# Minibinder contacts on a bacterial DUF1311 domain-containing protein

An arginine on a helix of the target, a bacterial DUF1311 domain-containing protein, meets both helices of the starting minibinder and the loop between them. Every structure and every effect on binding described here is a computational judgment about a predicted interface, not a measurement.

Target: MRHALPLLVLMPLGQVMAAGPAFDCSKVESGSIEAQICQSESLSALDRKMAEVYKAAQQKAGNEHPPVLKAEQRGWIKGRNDCWKSDDQPTCIADSYRLRIAELQARYRLIEATDPVFFQCDGNPAKEVVASFFRTEPPTAIVEFGDSSSLMYQQPAASGARYQGQNESFWEHQGEATVVWGYEAPEMKCKAR

Starting binder: SRLKRKLQKELNLYQRLLYYFENGGPSNPYDGDTDEQPEAYKAEFRAEIKYLKYLLDIVDKIE

Structure prediction before any mutation:
């Protein structure tokens, strides 16, 4: 009977760990952020997840022009590699992966959004804010105002749900929201409809 | 004006895309076999930026 033990008995654990990140570890520079990722199973797993999510985003992007996905990924790699400046480099790297994965999942609708919630701001029918939420980790929202949108990450809040984008914020509590739309923009007071 | 805001938004986009290609290093490993011509993209973005600045100048003189 040839129920031979799988060759796993003959393979040291180091050979299993050779399944690293999605990029080629034989070509990374010693002491680099990439080298640190190659030497960590948890960071390598995040990189493999990034590669999976990026590929799915590419399929959704199709013939996107200008090539926002490609350009932003290059910018993200640079930002991740700036973690050499951090007092806690593994945490900086892991957080960089988690935030970008969540961003791609939301922007390219790889995860289903909630039904949109419509807000009227400052009692003005011409000021409409629309929010859709994603059960990403961390939780995200895409908030739309006028002809623009902002991807926002959930932030700690004493009450309600607070989201922060680059220059935009959305803070909702019990069907009311405070929205800031741009650098130094005044608050808009909004009510759900 | 709506036209000016749309042109400014598009200019800001291309400036950001150019910045990422200039500062993102020589390759993007997540593109796999479809990694393309970064110099061609940078040249395209520079041309678009120049054109959008020209259009914004025109809009400012009309409005």
């Amino acid at each position: 009977m040839r129920h031979a033990l799988p060759l796993l008995v003959l393979m040291p654990l180091g050979q299993v760990m050779a399944a690293g990140p999605a990029f080629d570890c034989s070509k990374v520079e010693s002491g680099s952020i990439e080298a640190q990722i190659c030497q960590s199973e948890s960071l390598s797993a995040l990189d493999r997840k990034m590669a999976e999510v990026y590929k799915a985003a590419q399929q959704k992007a199709g013939n996107e022009h200008p090539p926002v996905l490609k350009a932003e990924q290059r910018g993200w790699i640079k930002g991740r590699n700036d973690c050499w400046k951090s007092d806690d480099q593994p945490t900086c790297i892991a957080d960089s992966y988690r935030l970008r994965i969540a961003e791609l999942q939301a922007r390219y609708r790889l995860i289903e959004a909630t039904d949109p919630v419509f807000f009227q701001c400052d009692g003005n029918p011409a000021k409409e804010v629309v929010a859709s939420f994603f059960r990403t980790e961390p939780p995200t929202a895409i908030v739309e105002f006028g002809d623009s949108s902002s991807l926002m990450y959930q932030q700690p809040a004493a009450s309600g749900a607070r989201y922060q984008g680059q220059n935009e914020s959305f803070w909702e509590h019990q069907g009311e929201a405070t929205v800031v739309w741009g650098y130094e923009a005044p608050e808009m007071k909004c009510k759900a409809r | 004006s709506r036209l000016k805001r749309k042109l400014q938004k598009e200019l800001n986009l291309y400036q950001r895309l150019l910045y990422y290609f200039e500062n993102g290093g020589p390759s993007n490993p997540y593109d796999g076999d479809t990694d393309e011509q970064p110099e061609a993209y940078k040249a395209e973005f520079r041309a678009e930026i120049k054109y959008l600045k020209y259009l914004l100048d025109i809009v400012d003189k009309i409005e």

Residues are the binder's unless marked as the target's. At the start, helix 1 lies along the target from P66 to G75, the loop places Y30 and D31 against target Y54, and helix 2 covers target P67. Each design is made from, and compared with, the best so far, called the parent.

## Helix 1 and the surface around target A71

Design 1 carries Y20M, G24W and T34W, and is predicted to associate far less readily than the parent. Y20 had rested on target A71, E72 and G75, while G24 and T34 made little or no contact. The variant cannot be placed reliably, so the cause is unclear.

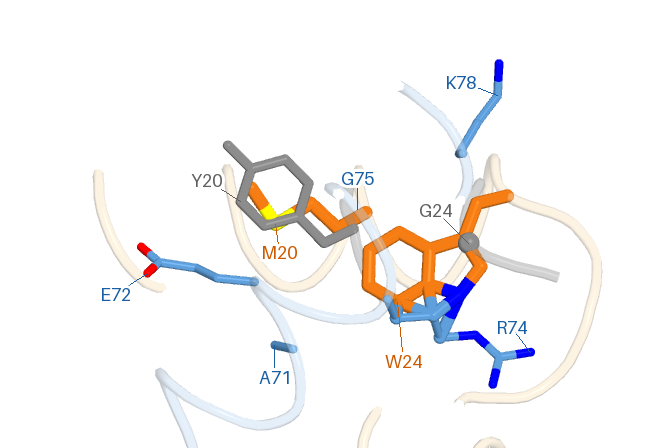
Y20M and G24W near target A71, E72 and R74, with old side chains gray, new ones orange and target residues blue. In every panel, a dashed line is a polar contact in that particular model; some don't hold up in repeat predictions, and the text doesn't count them.

With Y20F, F21M and P26D in design 2, predicted binding rises. F20 keeps the tyrosine's contacts, M21 stays on target A71 and R74 but leaves K70, and D26 gains a backbone hydrogen bond to target R74. E36 and P38 also engage that arginine, which may explain the improvement. This becomes the parent.

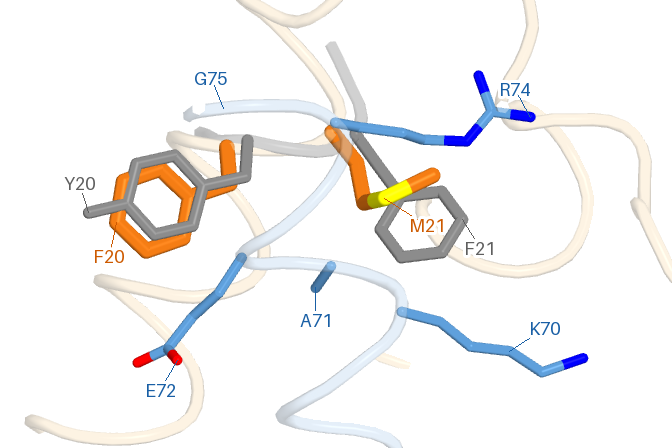
Y20F and F21M beside target K70, A71, E72, R74 and G75.

In design 3, L17R, F20Y and E44D bring a large predicted loss in complex formation, and no dependable pose emerges. L17 had covered target P66, V68 and A71. A charge on this nonpolar patch is the likeliest problem, since the starting binder accommodates Y20 and E44 only grazed target H65.

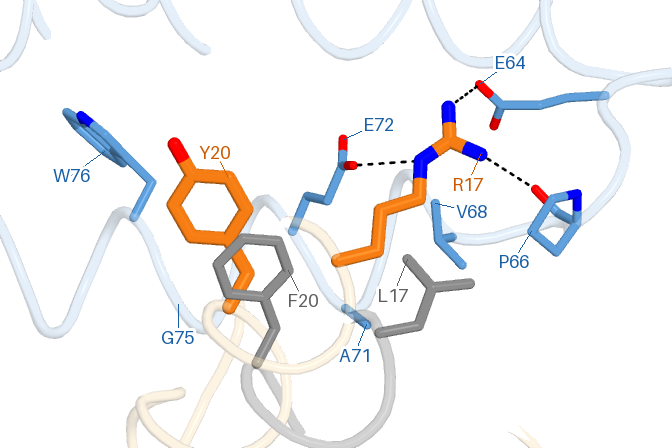
F20Y and L17R near target P66, V68, A71 and E72.

Design 4, with F20L and P38I, is predicted to associate more readily. The smaller L20 keeps target A71 and E72 but gives up G75, and I38 takes over the proline's contact with target R74. M21 and D33 pick up target K70, D33 through a salt bridge, perhaps outweighing lost loop hydrogen bonds. Both mutations carry forward.

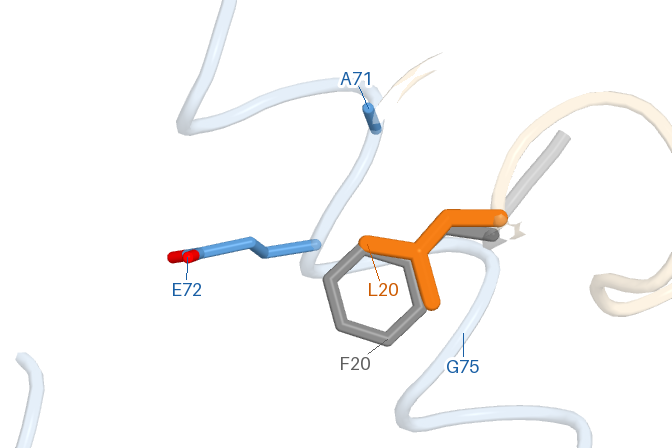
F20L beside target A71, E72 and G75.

## The loop and its flanking helices

Given L13I, G24I, G25D and S27W, the modelled binding of design 5 drops sharply. I24 gains target R74 and K78, and W27 reaches target F23. However, D25 loses the glycine's backbone hydrogen bonding to target R74, and I13 loosens from target P66. The added bulk apparently cannot make up for those losses.

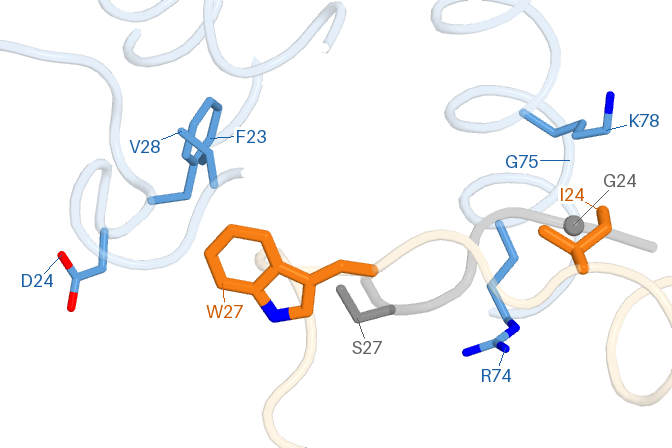
S27W and G24I near target F23, R74 and K78.

For design 6, D31F and Y41E mean a computed loss in complex formation. D31 had hydrogen-bonded to target Y54 and Q58 and paired with target K70, whereas F31 merely brushes Q58. E41 forms its own salt bridge to target K70 but leaves P67. Losing the aspartate's polar network is a plausible cause.

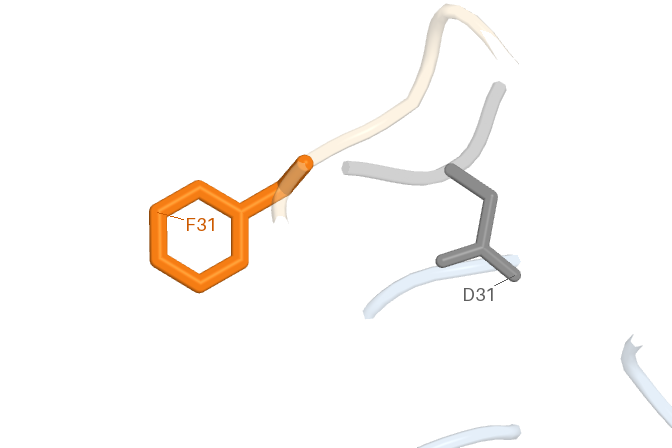
D31F, with the old binder laid onto the new pose and no target residue close enough to draw.

Design 7 combines R16H, G25A and D31E, and is expected to associate about as readily as the parent, which stays. H16 loses the salt bridge to target E72. A25 preserves the backbone bonding to target R74, and E31 still holds target Y54 and K70, suggesting that these conservative mutations fit.

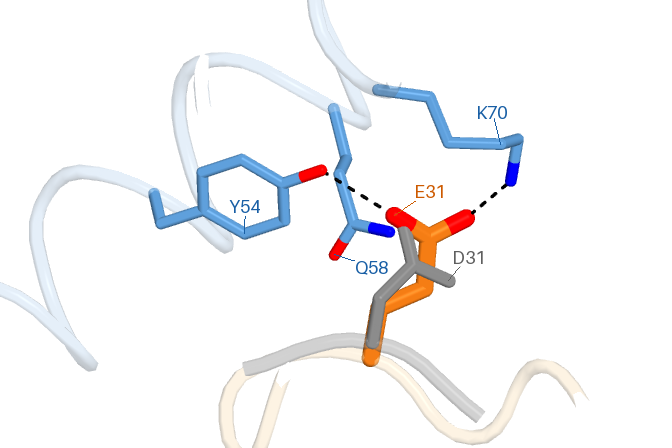
D31E beside target Y54, Q58 and K70.

With L20Y, P29Y, A40E and E48K, predicted binding rises in design 8. Y20 trades target E72 for G75 and adds a backbone hydrogen bond to target R74. Y29 extends the proline's contact with target F23 to A22, K48 reaches target P66, and E40 stays off the interface. The broader coverage may help, though no mutation is isolated. This is the new parent.

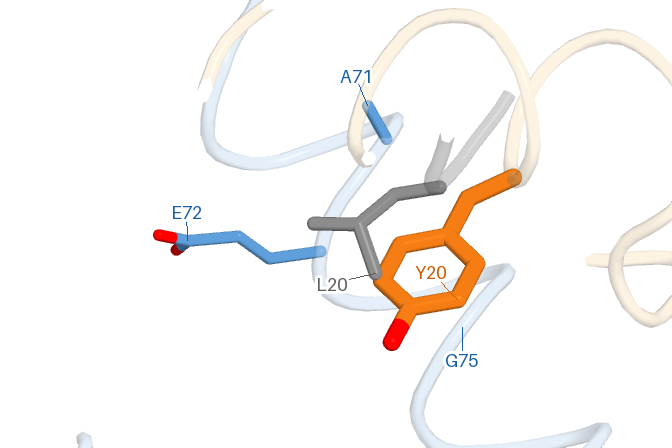
L20Y beside target A71, E72 and G75.

## The pocket beside target Y54

In design 9, S27T, Y30F, D31E and Y41W give a large predicted loss in complex formation. F30 stays in the pocket but lacks the hydroxyl that bonded to target D47, and W41 exchanges target K70 for H65. T27 gains packing and E31 keeps the aspartate's partners, so the contacts do not explain a loss this large.

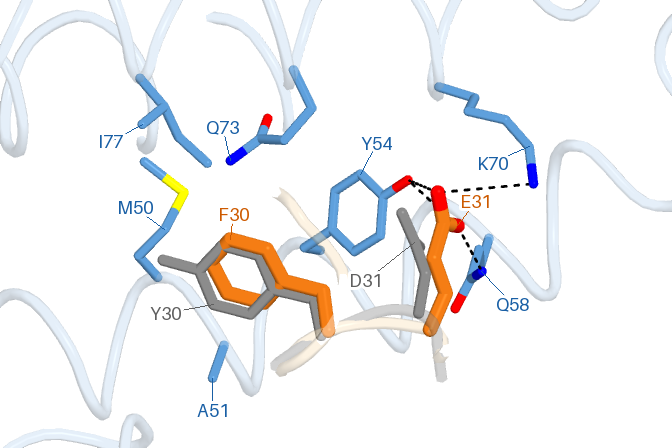
Y30F and D31E among target M50, Y54, Q58, K70 and Q73.

Design 10, with Y30L and Y41M, is predicted to associate about as readily as the parent and is not kept. L30 retains target A51, Y54 and Q73 and adds M50, while Y29 takes over the hydrogen bond to target D47. M41 still covers target P67 and K70. Neither ring appears essential.

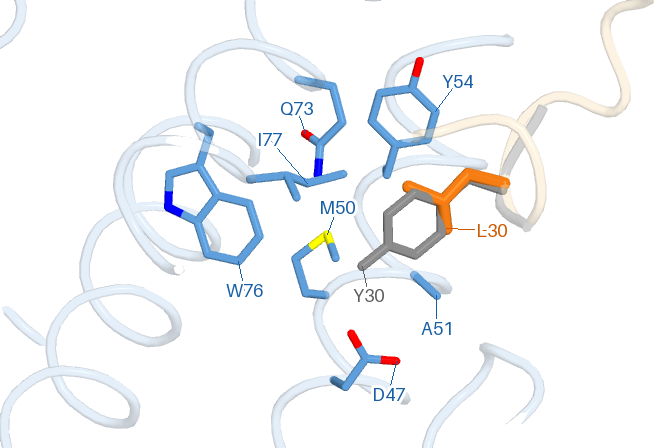
Y30L among target D47, M50, A51, Y54 and Q73.

## Helix 2 and the target's proline pair

Given Y19D and F45Y, modelled binding drops in design 11. F45 had rested on target P66, P67 and A71. Y45 hydrogen-bonds to the backbone of target P67 but leaves P66, and D19 loses a faint contact with target K78. A hydroxyl may suit this nonpolar surface poorly.

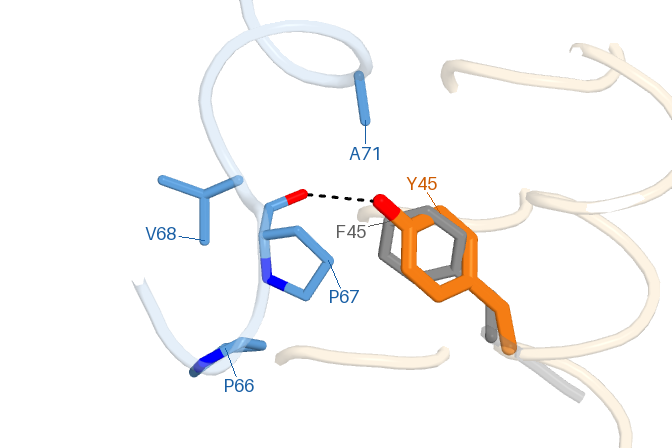
F45Y beside target P66, P67, V68 and A71.

For design 12, R2Q, D26L and F45I bring a large computed loss in complex formation. Position 2 remains off the interface and position 26 at its edge, while I45 only grazes target P66. The shorter, branched side chain probably cannot span the surface that the ring covered.

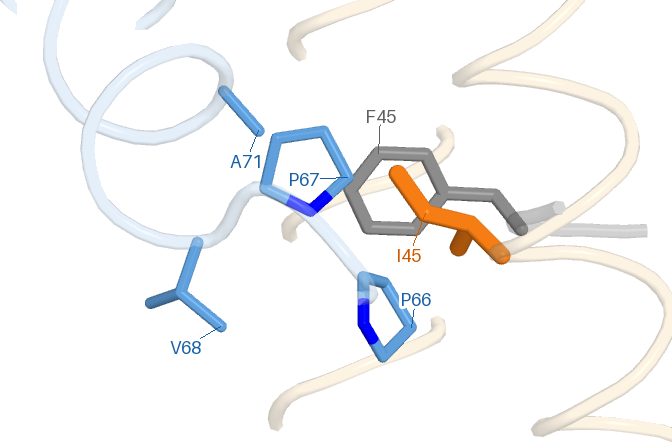
F45I beside target P66, P67, V68 and A71.

Design 13 carries L17F, S27A, Y29M and F45M, and is expected to associate far less readily. F17 and A27 gain contacts, but M29 loses target A22 and M45 keeps only target P67. Y20 and M21 lose their backbone bonds to target R74, possibly because the larger F17 shifts helix 1.

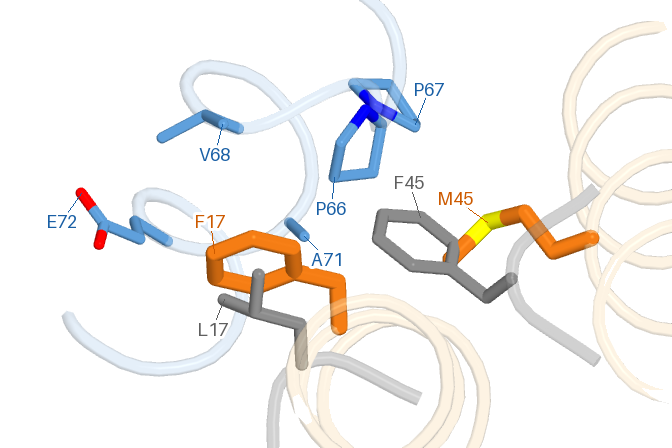
L17F and F45M near target P66, P67, V68, A71 and E72.

With R2Q and F45E in design 14, predicted binding drops. Position 2 has no lasting contact before or after, which points to position 45. There the glutamate only skims target P67, consistent with a charged group being a poor substitute for a ring against prolines.

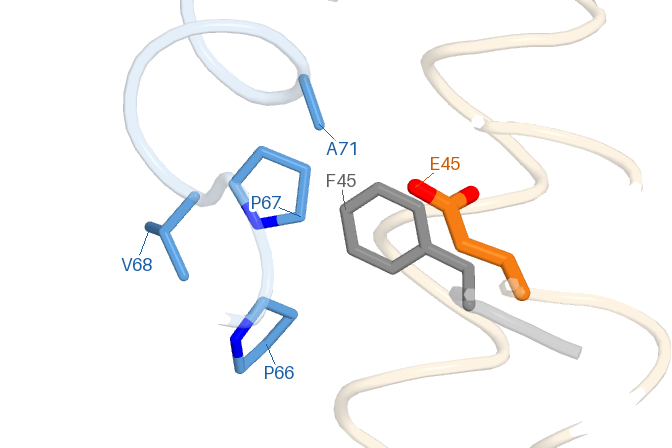
F45E beside target P66, P67, V68 and A71.

## The loop between target F23 and K70

In design 15, Y29K, Y30D, D31E and Y41E cause a large predicted loss in complex formation. K29 and E31 lose hold of the target, and D30 retains only glancing contact. E41 pairs with target K70 but leaves P67. Putting charges in place of both loop tyrosines probably releases the loop.

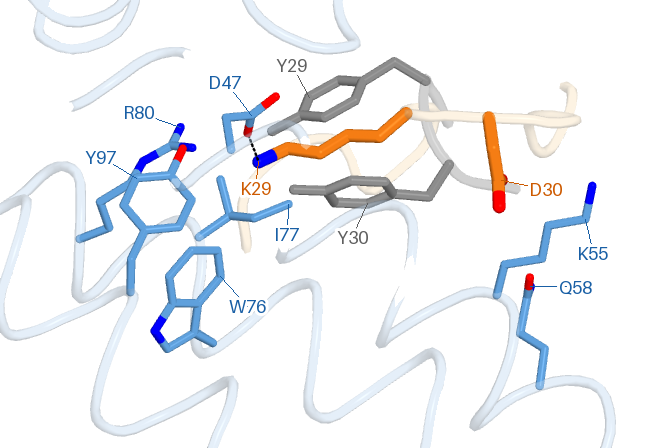
Y30D and Y29K with target D47, Q58, W76, I77 and R80.

Design 16, with R2P, N23D, Y29L and D33F, is modelled as associating less readily. Positions 2 and 23 remain peripheral, and L29 loses target A22. F33 swaps the salt bridge to target K70 for packing on target P67, K70, A71 and R74. It may crowd L17 and M21, which both lose target A71.

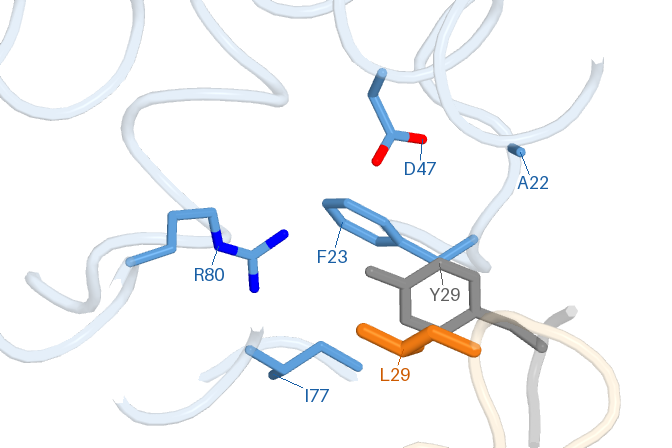
Y29L near target A22, F23 and D47.

Given L17K, Y30H, D33G and F45K, predicted binding falls steeply in design 17. Its placement is too uncertain to read contacts from. The lysines replace side chains that covered the nonpolar patch around target A71, G33 cannot pair with target K70, and H30 alters the side chain against target Y54. Any of these could contribute.

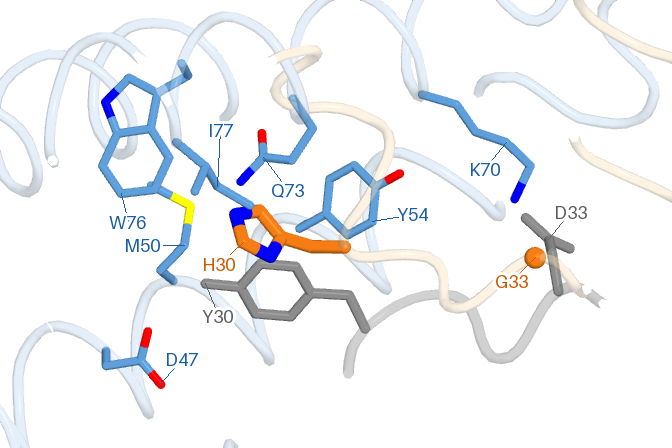
Y30H and D33G laid onto the parent's pose, near target D47, Y54 and K70.

For design 18, N12D, M21F, G25P and Y29P yield a computed loss in complex formation. P25 has no amide hydrogen and loses the backbone-to-backbone bond with target R74, though another hydrogen bond remains. F21 loses its backbone bond to that arginine, P29 leaves target A22, and D12 makes no steady contact. A looser hold on the arginine may be responsible.

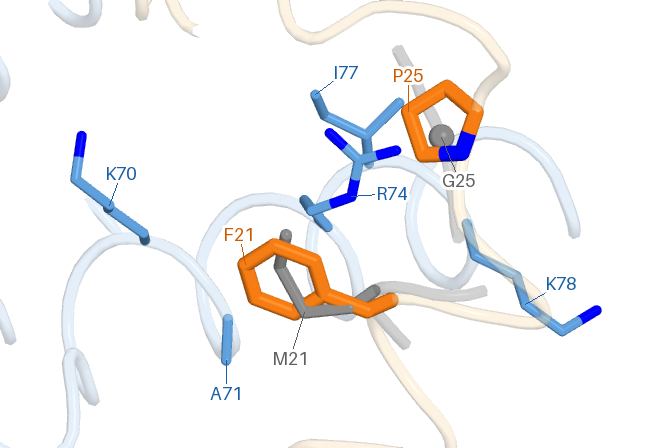
M21F and G25P beside target K70, A71, R74 and I77.

## The whole interface

Design 8 is the best overall, with a confidently modelled interface and far better predicted binding than the start. It carries F21M, P26D, P29Y, P38I, A40E and E48K, with position 20 back to tyrosine.

Final binder: SRLKRKLQKELNLYQRLLYYMENGGDSNYYDGDTDEQIEEYKAEFRAKIKYLKYLLDIVDKIE

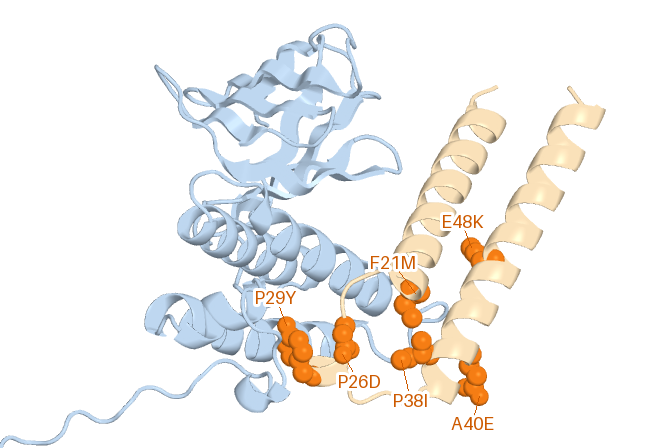
The final complex, with the target pale blue, the binder pale orange and side chains that differ from the start as orange spheres.

The predictions favor nonpolar cover over target P66, P67, V68 and A71, supplied by Y14, L17, M21, Y41 and F45. Every design replacing L17 or F45 fares worse, although always alongside other mutations. Position 20 accepts tyrosine, phenylalanine or leucine, and position 41 tolerates methionine.

In the loop, they favor glycine or alanine at 25 for backbone bonding to target R74, tyrosine at 29 against target A22 and F23, and tyrosine or leucine at 30 beside target Y54. Acidic side chains at 31 and 33 complement target K70. The predictions argue against charges at 17, 30 and 45, aspartate or proline at 25, and trading the loop's acidic side chains for aromatic bulk.